User: The target is a Nudix hydrolase domain-containing protein from Actinomycetes: MSGKRSAGLLLYRVTDAGTEVLVGHMGGPFWAGRSRAAWSIPKGEYGPDETPEDAADREFEEEVGHPPPAGHREPLGETRQSGGKTVTVWAVEADFDPALAVPGTFTMEWPRGSGVEREFPELDRLGWFPLEDAVELLVTGQRIFLGRLALFIESREDRP

The starting design is a 63-residue minibinder: MEEEEDEEDEIEEIIEFIEELEEALKKIRKNGSSSKLKKFAIKIYLMQIEEEVEALKKKEEDR

Modelled complex:
């Protein structure tokens, strides 16, 4: 019954070679060694007292360890997932050096059933990828945002 | 009720993606050609529509 709401920031940049997006490889033992469909837009859950725009900024800082770049947030809308869950994403044109990231962490019991708590990065690797590569890397439910981004970029007449 | 809501959610996503795709295709028809970015977007929408259809088929198989 209860649905969860998440919000995220999709940074993009336009280079001579095309459009690139900033995504991160999900951390922890379940994602280790996986590359295809194992990357995510920086995102996280938020409650009813926070706007999705504010949540997207906050979650970027929490997961990346650096304030989100300033600039216009273009809404890329939301997508629904099973169980009534939603993800809302905002696009920001910016350049960001992944080497500046200081990833936030989470803890979990590992190995399973051991009683041992271990700490893992939320995103263990951050990178800029061309749109075509990002399609294969992103978890499948997030791929729609790449299509929406492409249409948004195409619709503009004057872009630096 | 959760199962019915999940199926309605998938159908609603399909409708939404089809509507967005239709807008993109109308722009291509009007211009007579399309950019690399528009072709990329069309590919993504088709992929995501297919994913939603596969999810519906899996639920039918589980019944």
């Amino acid at each position: 019954m209860s649905g969860k709401r998440s919000a995220g920031l999709l940074l993009y940049r336009v280079t001579d070679a095309g459009t690139e997006v900033l995504v991160g490889h999900m951390g922890g033992p379940f994602w280790a060694g996986r590359s295809r469909a194992a990357w995510s837009i920086p995102k996280g859950e938020y409650g009813p007292d926070e706007t999705p725009e504010d949540a997207a900024d906050r979650e970027f800082e929490e997961e990346v360890g650096h304030p989100p770049p300033a600039g216009h947030r273009e809404p890329l809308g939301e997508t629904r997932q099973s169980g009534g869950k939603t993800v809302t994403v905002w696009a920001v044109e910016a350049d960001f050096d992944p080497a500046l990231a200081v990833p936030g962490t989470f803890t979990m019991e590992w190995p399973r059933g051991s009683g041992v708590e271990r700490e893992f990065p939320e995103l263990d690797r951050l990178g800029w990828f061309p749109l075509e590569d990002a399609v294969e890397l992103l978890v499948t439910g997030q791929r729609i945002f790449l299509g929406r981004l492409a249409l948004f970029i195409e619709s503009r007449e004057d872009r630096p | 009720m959760e199962e019915e809501e999940d199926e309605e959610d998938e159908i609603e996503e399909i409708i939404e993606f089809i509507e967005e795709l239709e807008e993109a295709l109308k722009k291509i028809r009007k211009n007579g050609s399309s950019s690399k970015l528009k072709k990329f977007a069309i590919k993504i929408y088709l992929m995501q529509i297919e994913e939603e259809v596969e999810a519906l088929k899996k639920k039918e198989e589980d019944r």

How does it sit?

Reply: Every structure and outcome here is computed, and no affinity is measured. Two binder helices lie against a mostly helical target surface. The second sets L37, F40, A41, I44, Y45 and M47 against a largely hydrophobic patch including target V135, I144, A150 and L151. Around it, binder E16 and E20 pair with target R148, K43 with target E132, and E13 hydrogen-bonds to target T79 and R80.

User: Should I expect E12→D, E20→D and K43→E in the binder to boost binding?

Reply: No, expect a large decline. D20 keeps the salt bridge to target R148, and D12 only grazes R80. E43 loses the bridge to target E132, so charge reversal is a plausible cause, although binder K36 takes over that pairing.

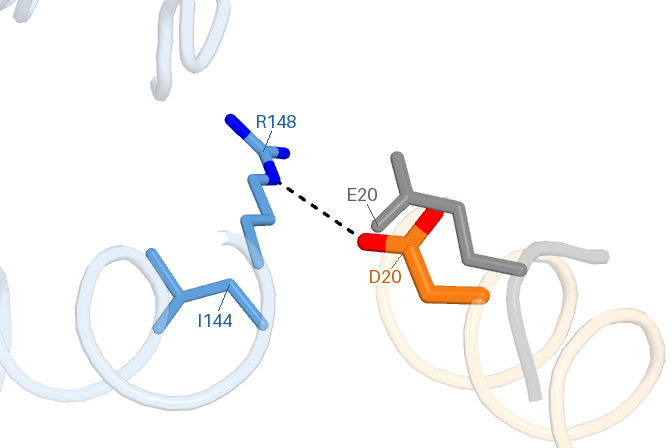
E20→D beside target I144 and R148, with the old side chain gray, the new one orange and target residues blue. Throughout, dashed lines are the polar contacts of just the one model drawn; only those that persist from model to model count as bonds in the text.

User: Classify A24→M, K43→H and M47→W: enhancing, neutral or detrimental?

Reply: Strongly detrimental, as predicted. M24 still meets target L151, but H43, usually uncharged, loses E132, and bulky W47 trades V135 for T140. Binder E16 also releases R148. The replacements cannot be judged separately.

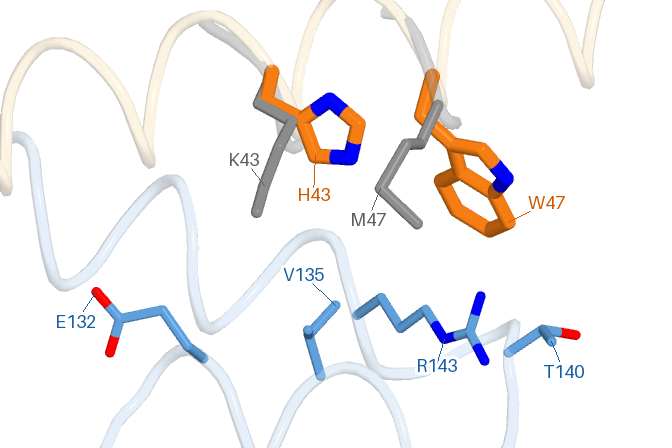
M47→W and K43→H with target E132, V135, T140 and R143.

User: Is the variant with L37→R and I44→S an upgrade or a downgrade?

Reply: A large predicted downgrade. R37 keeps leucine's contacts and adds salt bridges to target E154 and E157. Where isoleucine rests against target V135 and G147, however, small, polar S44 hardly reaches, probably leaving a gap in the hydrophobic core.

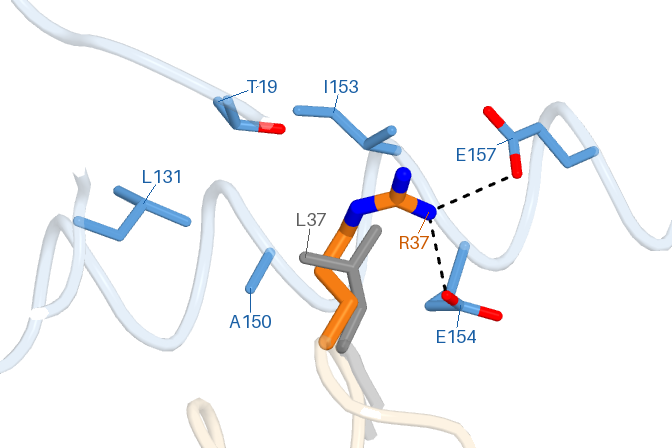
L37→R among target T19, L131, A150, I153, E154 and E157.

User: Should I expect a boost from A24→M with Q48→F?

Reply: No, expect a steep decline. M24 stays against target L151. F48 touches I144 but gives up R143 and cannot make glutamine's hydrogen bond to the T140 backbone. Either larger side chain might crowd the interface.

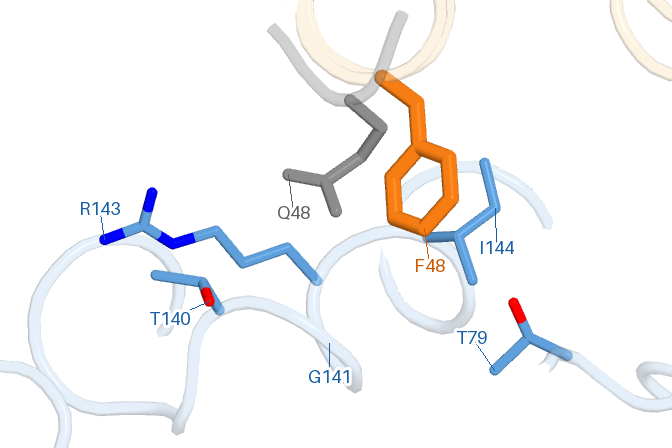
Q48→F near target T79, T140, G141, R143 and I144.

User: How would you classify E12→D with F40→G?

Reply: Strongly detrimental in the prediction, with no reliable bound arrangement emerging. E12 has no steady contact to lose, whereas the F40 ring spans target L131, E132, V135, L146 and A150. Glycine removes that ring and tends to destabilize helices, making it the likelier cause.

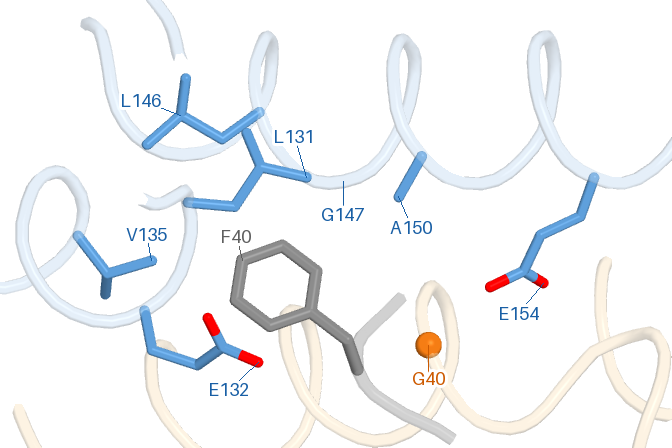
F40→G facing target L131, E132, V135, L146, G147, A150 and E154.

User: Are N31→R and E51→R an upgrade or a downgrade?

Reply: A predicted upgrade, and this becomes the working design. Neither original residue holds the target steadily, nor does R31, but long R51 reaches target T140 and hydrogen-bonds to it, which may explain the gain. Elsewhere, binder E13 swaps its hydrogen bonds for a salt bridge with R80, and E16 releases R148.

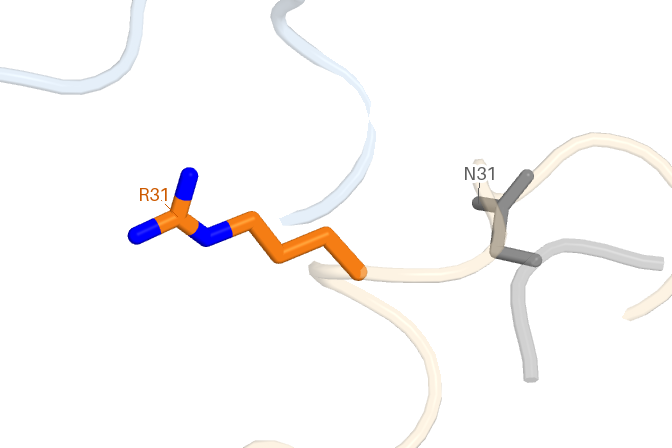
N31→R with the old binder laid onto the new pose and no target residue close enough to draw.

User: Should I expect E20→M and G32→S to improve on that?

Reply: No, expect a large decline. M20 exchanges the salt bridge with target R148 for contact with I144, while binder F17 and A24 lose their hydrophobic partners. Position 32 makes no steady contact either way, though losing glycine could strain the loop.

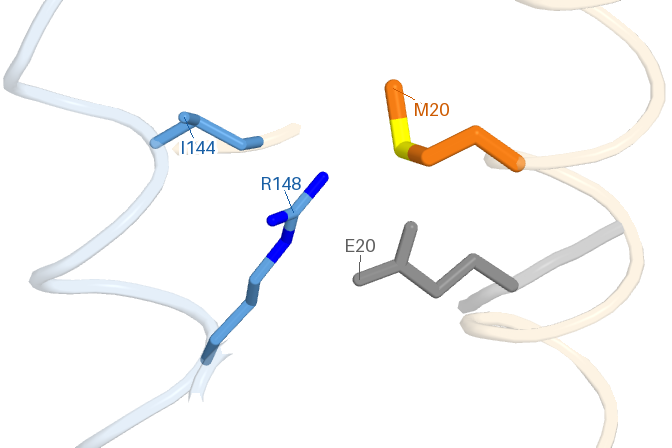
E20→M beside target I144 and R148.

User: Classify E20→Q with R29→Y.

Reply: Detrimental, by prediction. Position 29 stays clear of the target. Q20 has nearly glutamate's shape without its charge and loses target R148, while binder F17 and A24 again disengage. This suggests an acid at 20 helps seat the first helix.

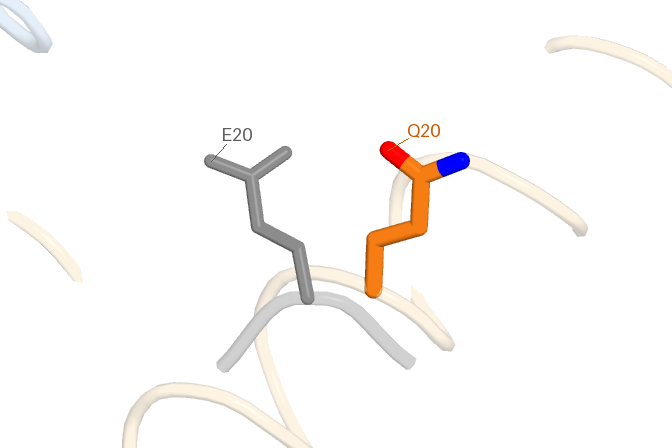
E20→Q with the old binder laid onto the new pose and no target residue near enough to show.

User: Is I28→V with Q48→D an upgrade or a downgrade?

Reply: A large modelled downgrade. Shorter V28 no longer reaches target E154. D48 keeps I144 but drops the hydrogen bond to T140, and binder R51 leaves T140 too. A negative charge beside hydrophobic I144 may be costly.

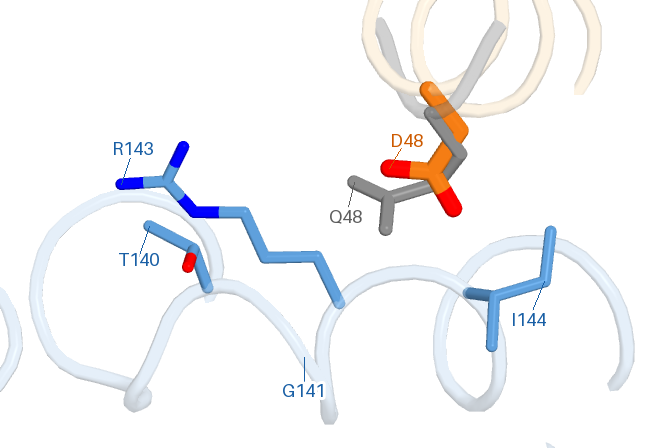
Q48→D with target T140, G141, R143 and I144.

User: Should I expect a boost from E13→Q and K38→L?

Reply: Yes, a boost is likely, and both join the working design. Q13 replaces the salt bridge to target R80 with hydrogen bonds to T79 and the R80 backbone, which suit a neutral amide. L38 rests against target E154, which lysine only brushes. Binder E16 regains R148 and R31 pairs with E154, so the benefit may be spread out.

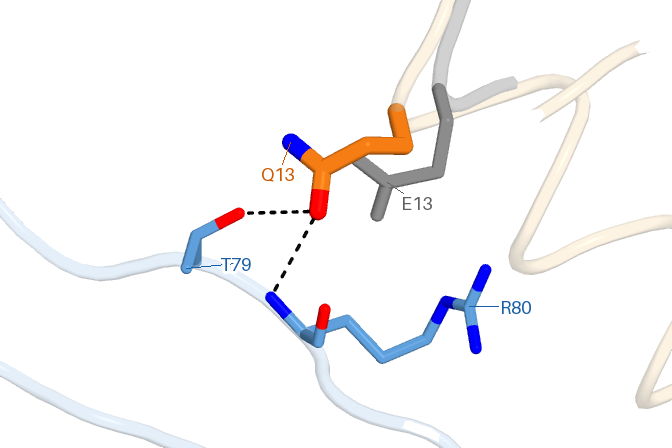
E13→Q beside target T79 and R80.

User: Classify E16→R, Y45→R and R51→L together.

Reply: Predicted to be strongly detrimental. R16 forfeits the salt bridge to target R148. R45 gains a hydrogen bond to the G147 backbone but loses L151 and brings another positive charge near R148, so repulsion is plausible. L51 cannot hydrogen-bond to T140.

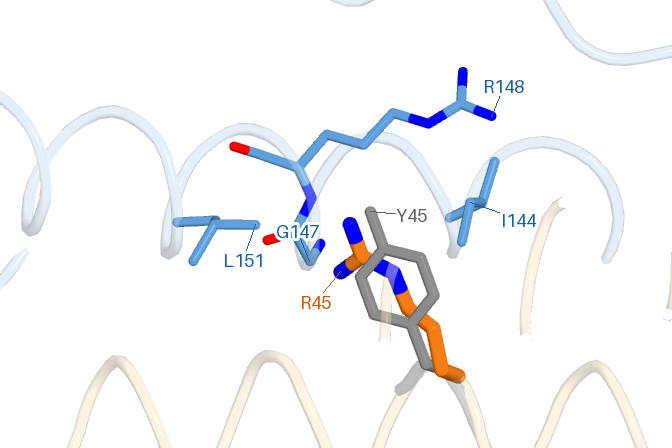
Y45→R among target I144, G147, R148 and L151.

User: Are E10→A and S35→P an upgrade or a downgrade?

Reply: A predicted downgrade. Position 10 has no steady contact in either form. Proline lacks the hydroxyl of S35 and loses its hydrogen bond to target E154, and binder R31 and L38 leave E154 as well. The loop may help organize these contacts.

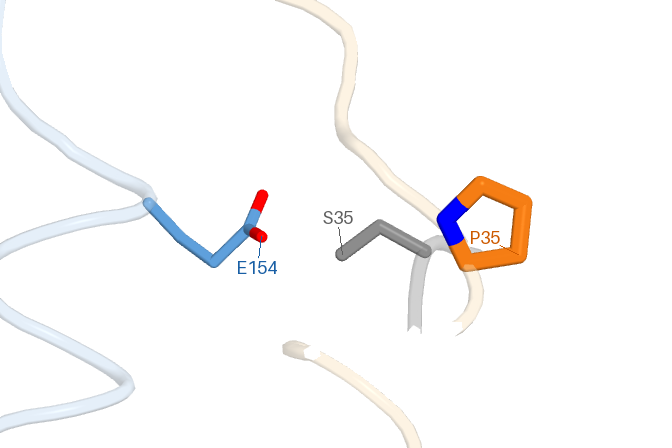
S35→P beside target E154.

User: Should I expect D9→I, K39→D and Q48→A to boost binding?

Reply: No, expect essentially no change, so the working design stays. I9 touches target R80 as aspartate does, and position 39 remains free. A48 loses the T140 hydrogen bond and scarcely meets I144. Binder K27 gains contacts with L151 and S155, perhaps compensating. That hydrogen bond appears dispensable here, so its loss alone may not explain the F48 and D48 results.

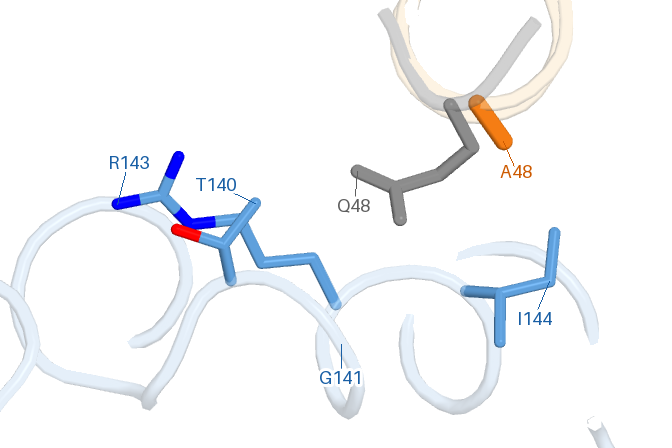
Q48→A near target T140, G141, R143 and I144.

User: Classify Q13→K, I44→F and R51→H.

Reply: Strongly detrimental, according to the prediction. K13 loses target T79 and R80, and H51 loses T140. F44 adds R143 and I144 to isoleucine's contacts, but binder M47 comes off V135 and E20 off R148, so the ring may be too large.

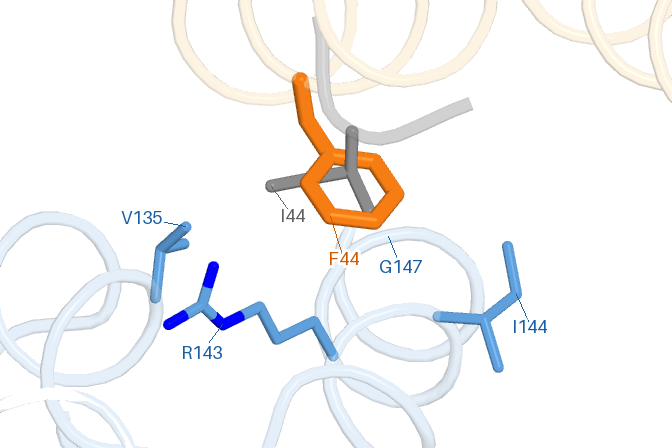
I44→F among target V135, R143, I144 and G147.

User: Is A24→R with R51→L an upgrade or a downgrade?

Reply: A modelled downgrade. R24 touches target L151 just as alanine does, finding no charged partner, while L51 gives up the hydrogen bond to T140. Binder Q13 and E16 lose their polar links too, suggesting the first helix shifts.

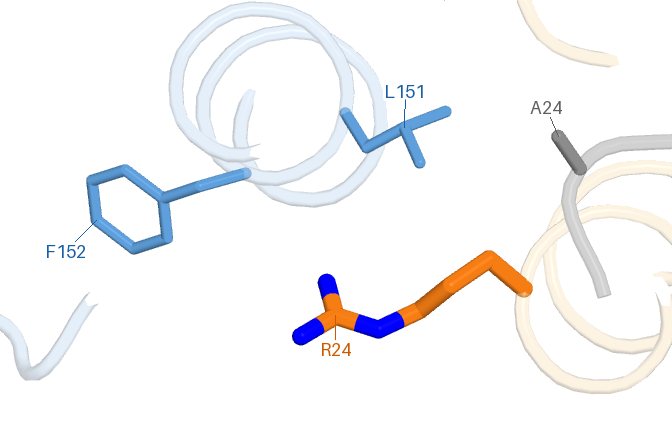
A24→R beside target L151 and F152.

User: Should I expect a boost from E10→D, K27→R and M47→F?

Reply: No, expect about the same binding, and none is kept. D10 gains a salt bridge to target R80. R27 turns glancing contacts into a bridge with E154 and a hydrogen bond to the L151 backbone. But F47 leaves V135 and R143 for T140, and binder S35 loses E154, so gains and losses may cancel.

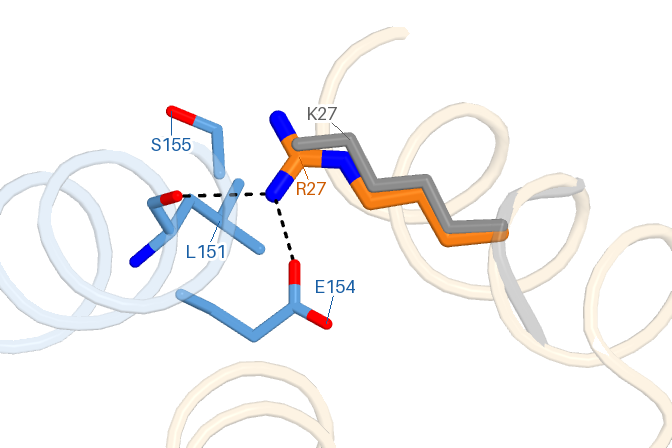
K27→R with target L151, E154 and S155.

User: How would you classify E3→L, A24→V and S35→T?

Reply: Enhancing, as predicted, and all are kept. Position 3 stays away from the target. V24 offers target L151 slightly more hydrophobic bulk than alanine, while T35 keeps the hydrogen bond to E154 and also nestles against it. Binder E23 and K27 gain contacts as A41 and Y45 release L151. No single replacement can be credited.

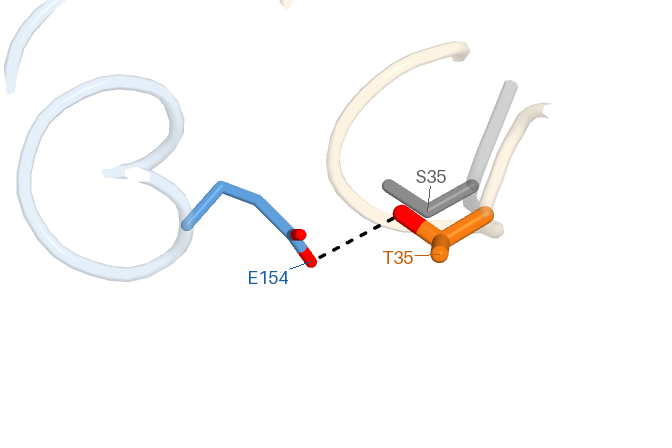
S35→T beside target E154.

User: Which design is best overall?

Reply: The current working design: MELEEDEEDEIEQIIEFIEELEEVLKKIRKRGSSTKLLKFAIKIYLMQIEREVEALKKKEEDR

It carries E3→L, E13→Q, A24→V, N31→R, S35→T, K38→L and E51→R. Its interface is confidently modelled, and it is predicted to bind far better than the start.

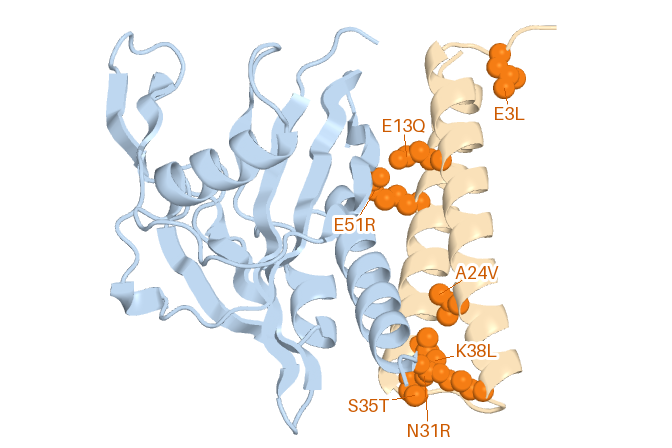
The whole final complex, with the target pale blue, the binder pale orange and side chains that differ from the start as orange spheres.

User: What does this target want from a binder?

Reply: The predictions favor a hydrophobic core ringed by polar contacts, though replacements come in groups and individual roles are inferred. The core is binder F40 and I44 over target V135 and its neighbors, supported by L37, Y45 and M47, with F17 against I144 and a compact V24 against L151.

Around it, they favor glutamates at binder 16 and 20 for target R148, lysine at 43 for E132, glutamine at 13 for T79 and R80, and arginine at 51 for T140. Target E154 suits a hydroxyl at binder 35, leucine at 38 and arginine at 31.

They argue against stripping the ring from 40, serine or phenylalanine at 44, long side chains at 24, proline at 35, and positive charges facing target R148. Position 48 appears to tolerate alanine better than a ring or an acid. Extra salt bridges alone do not ensure a predicted gain, especially when the core loses contact.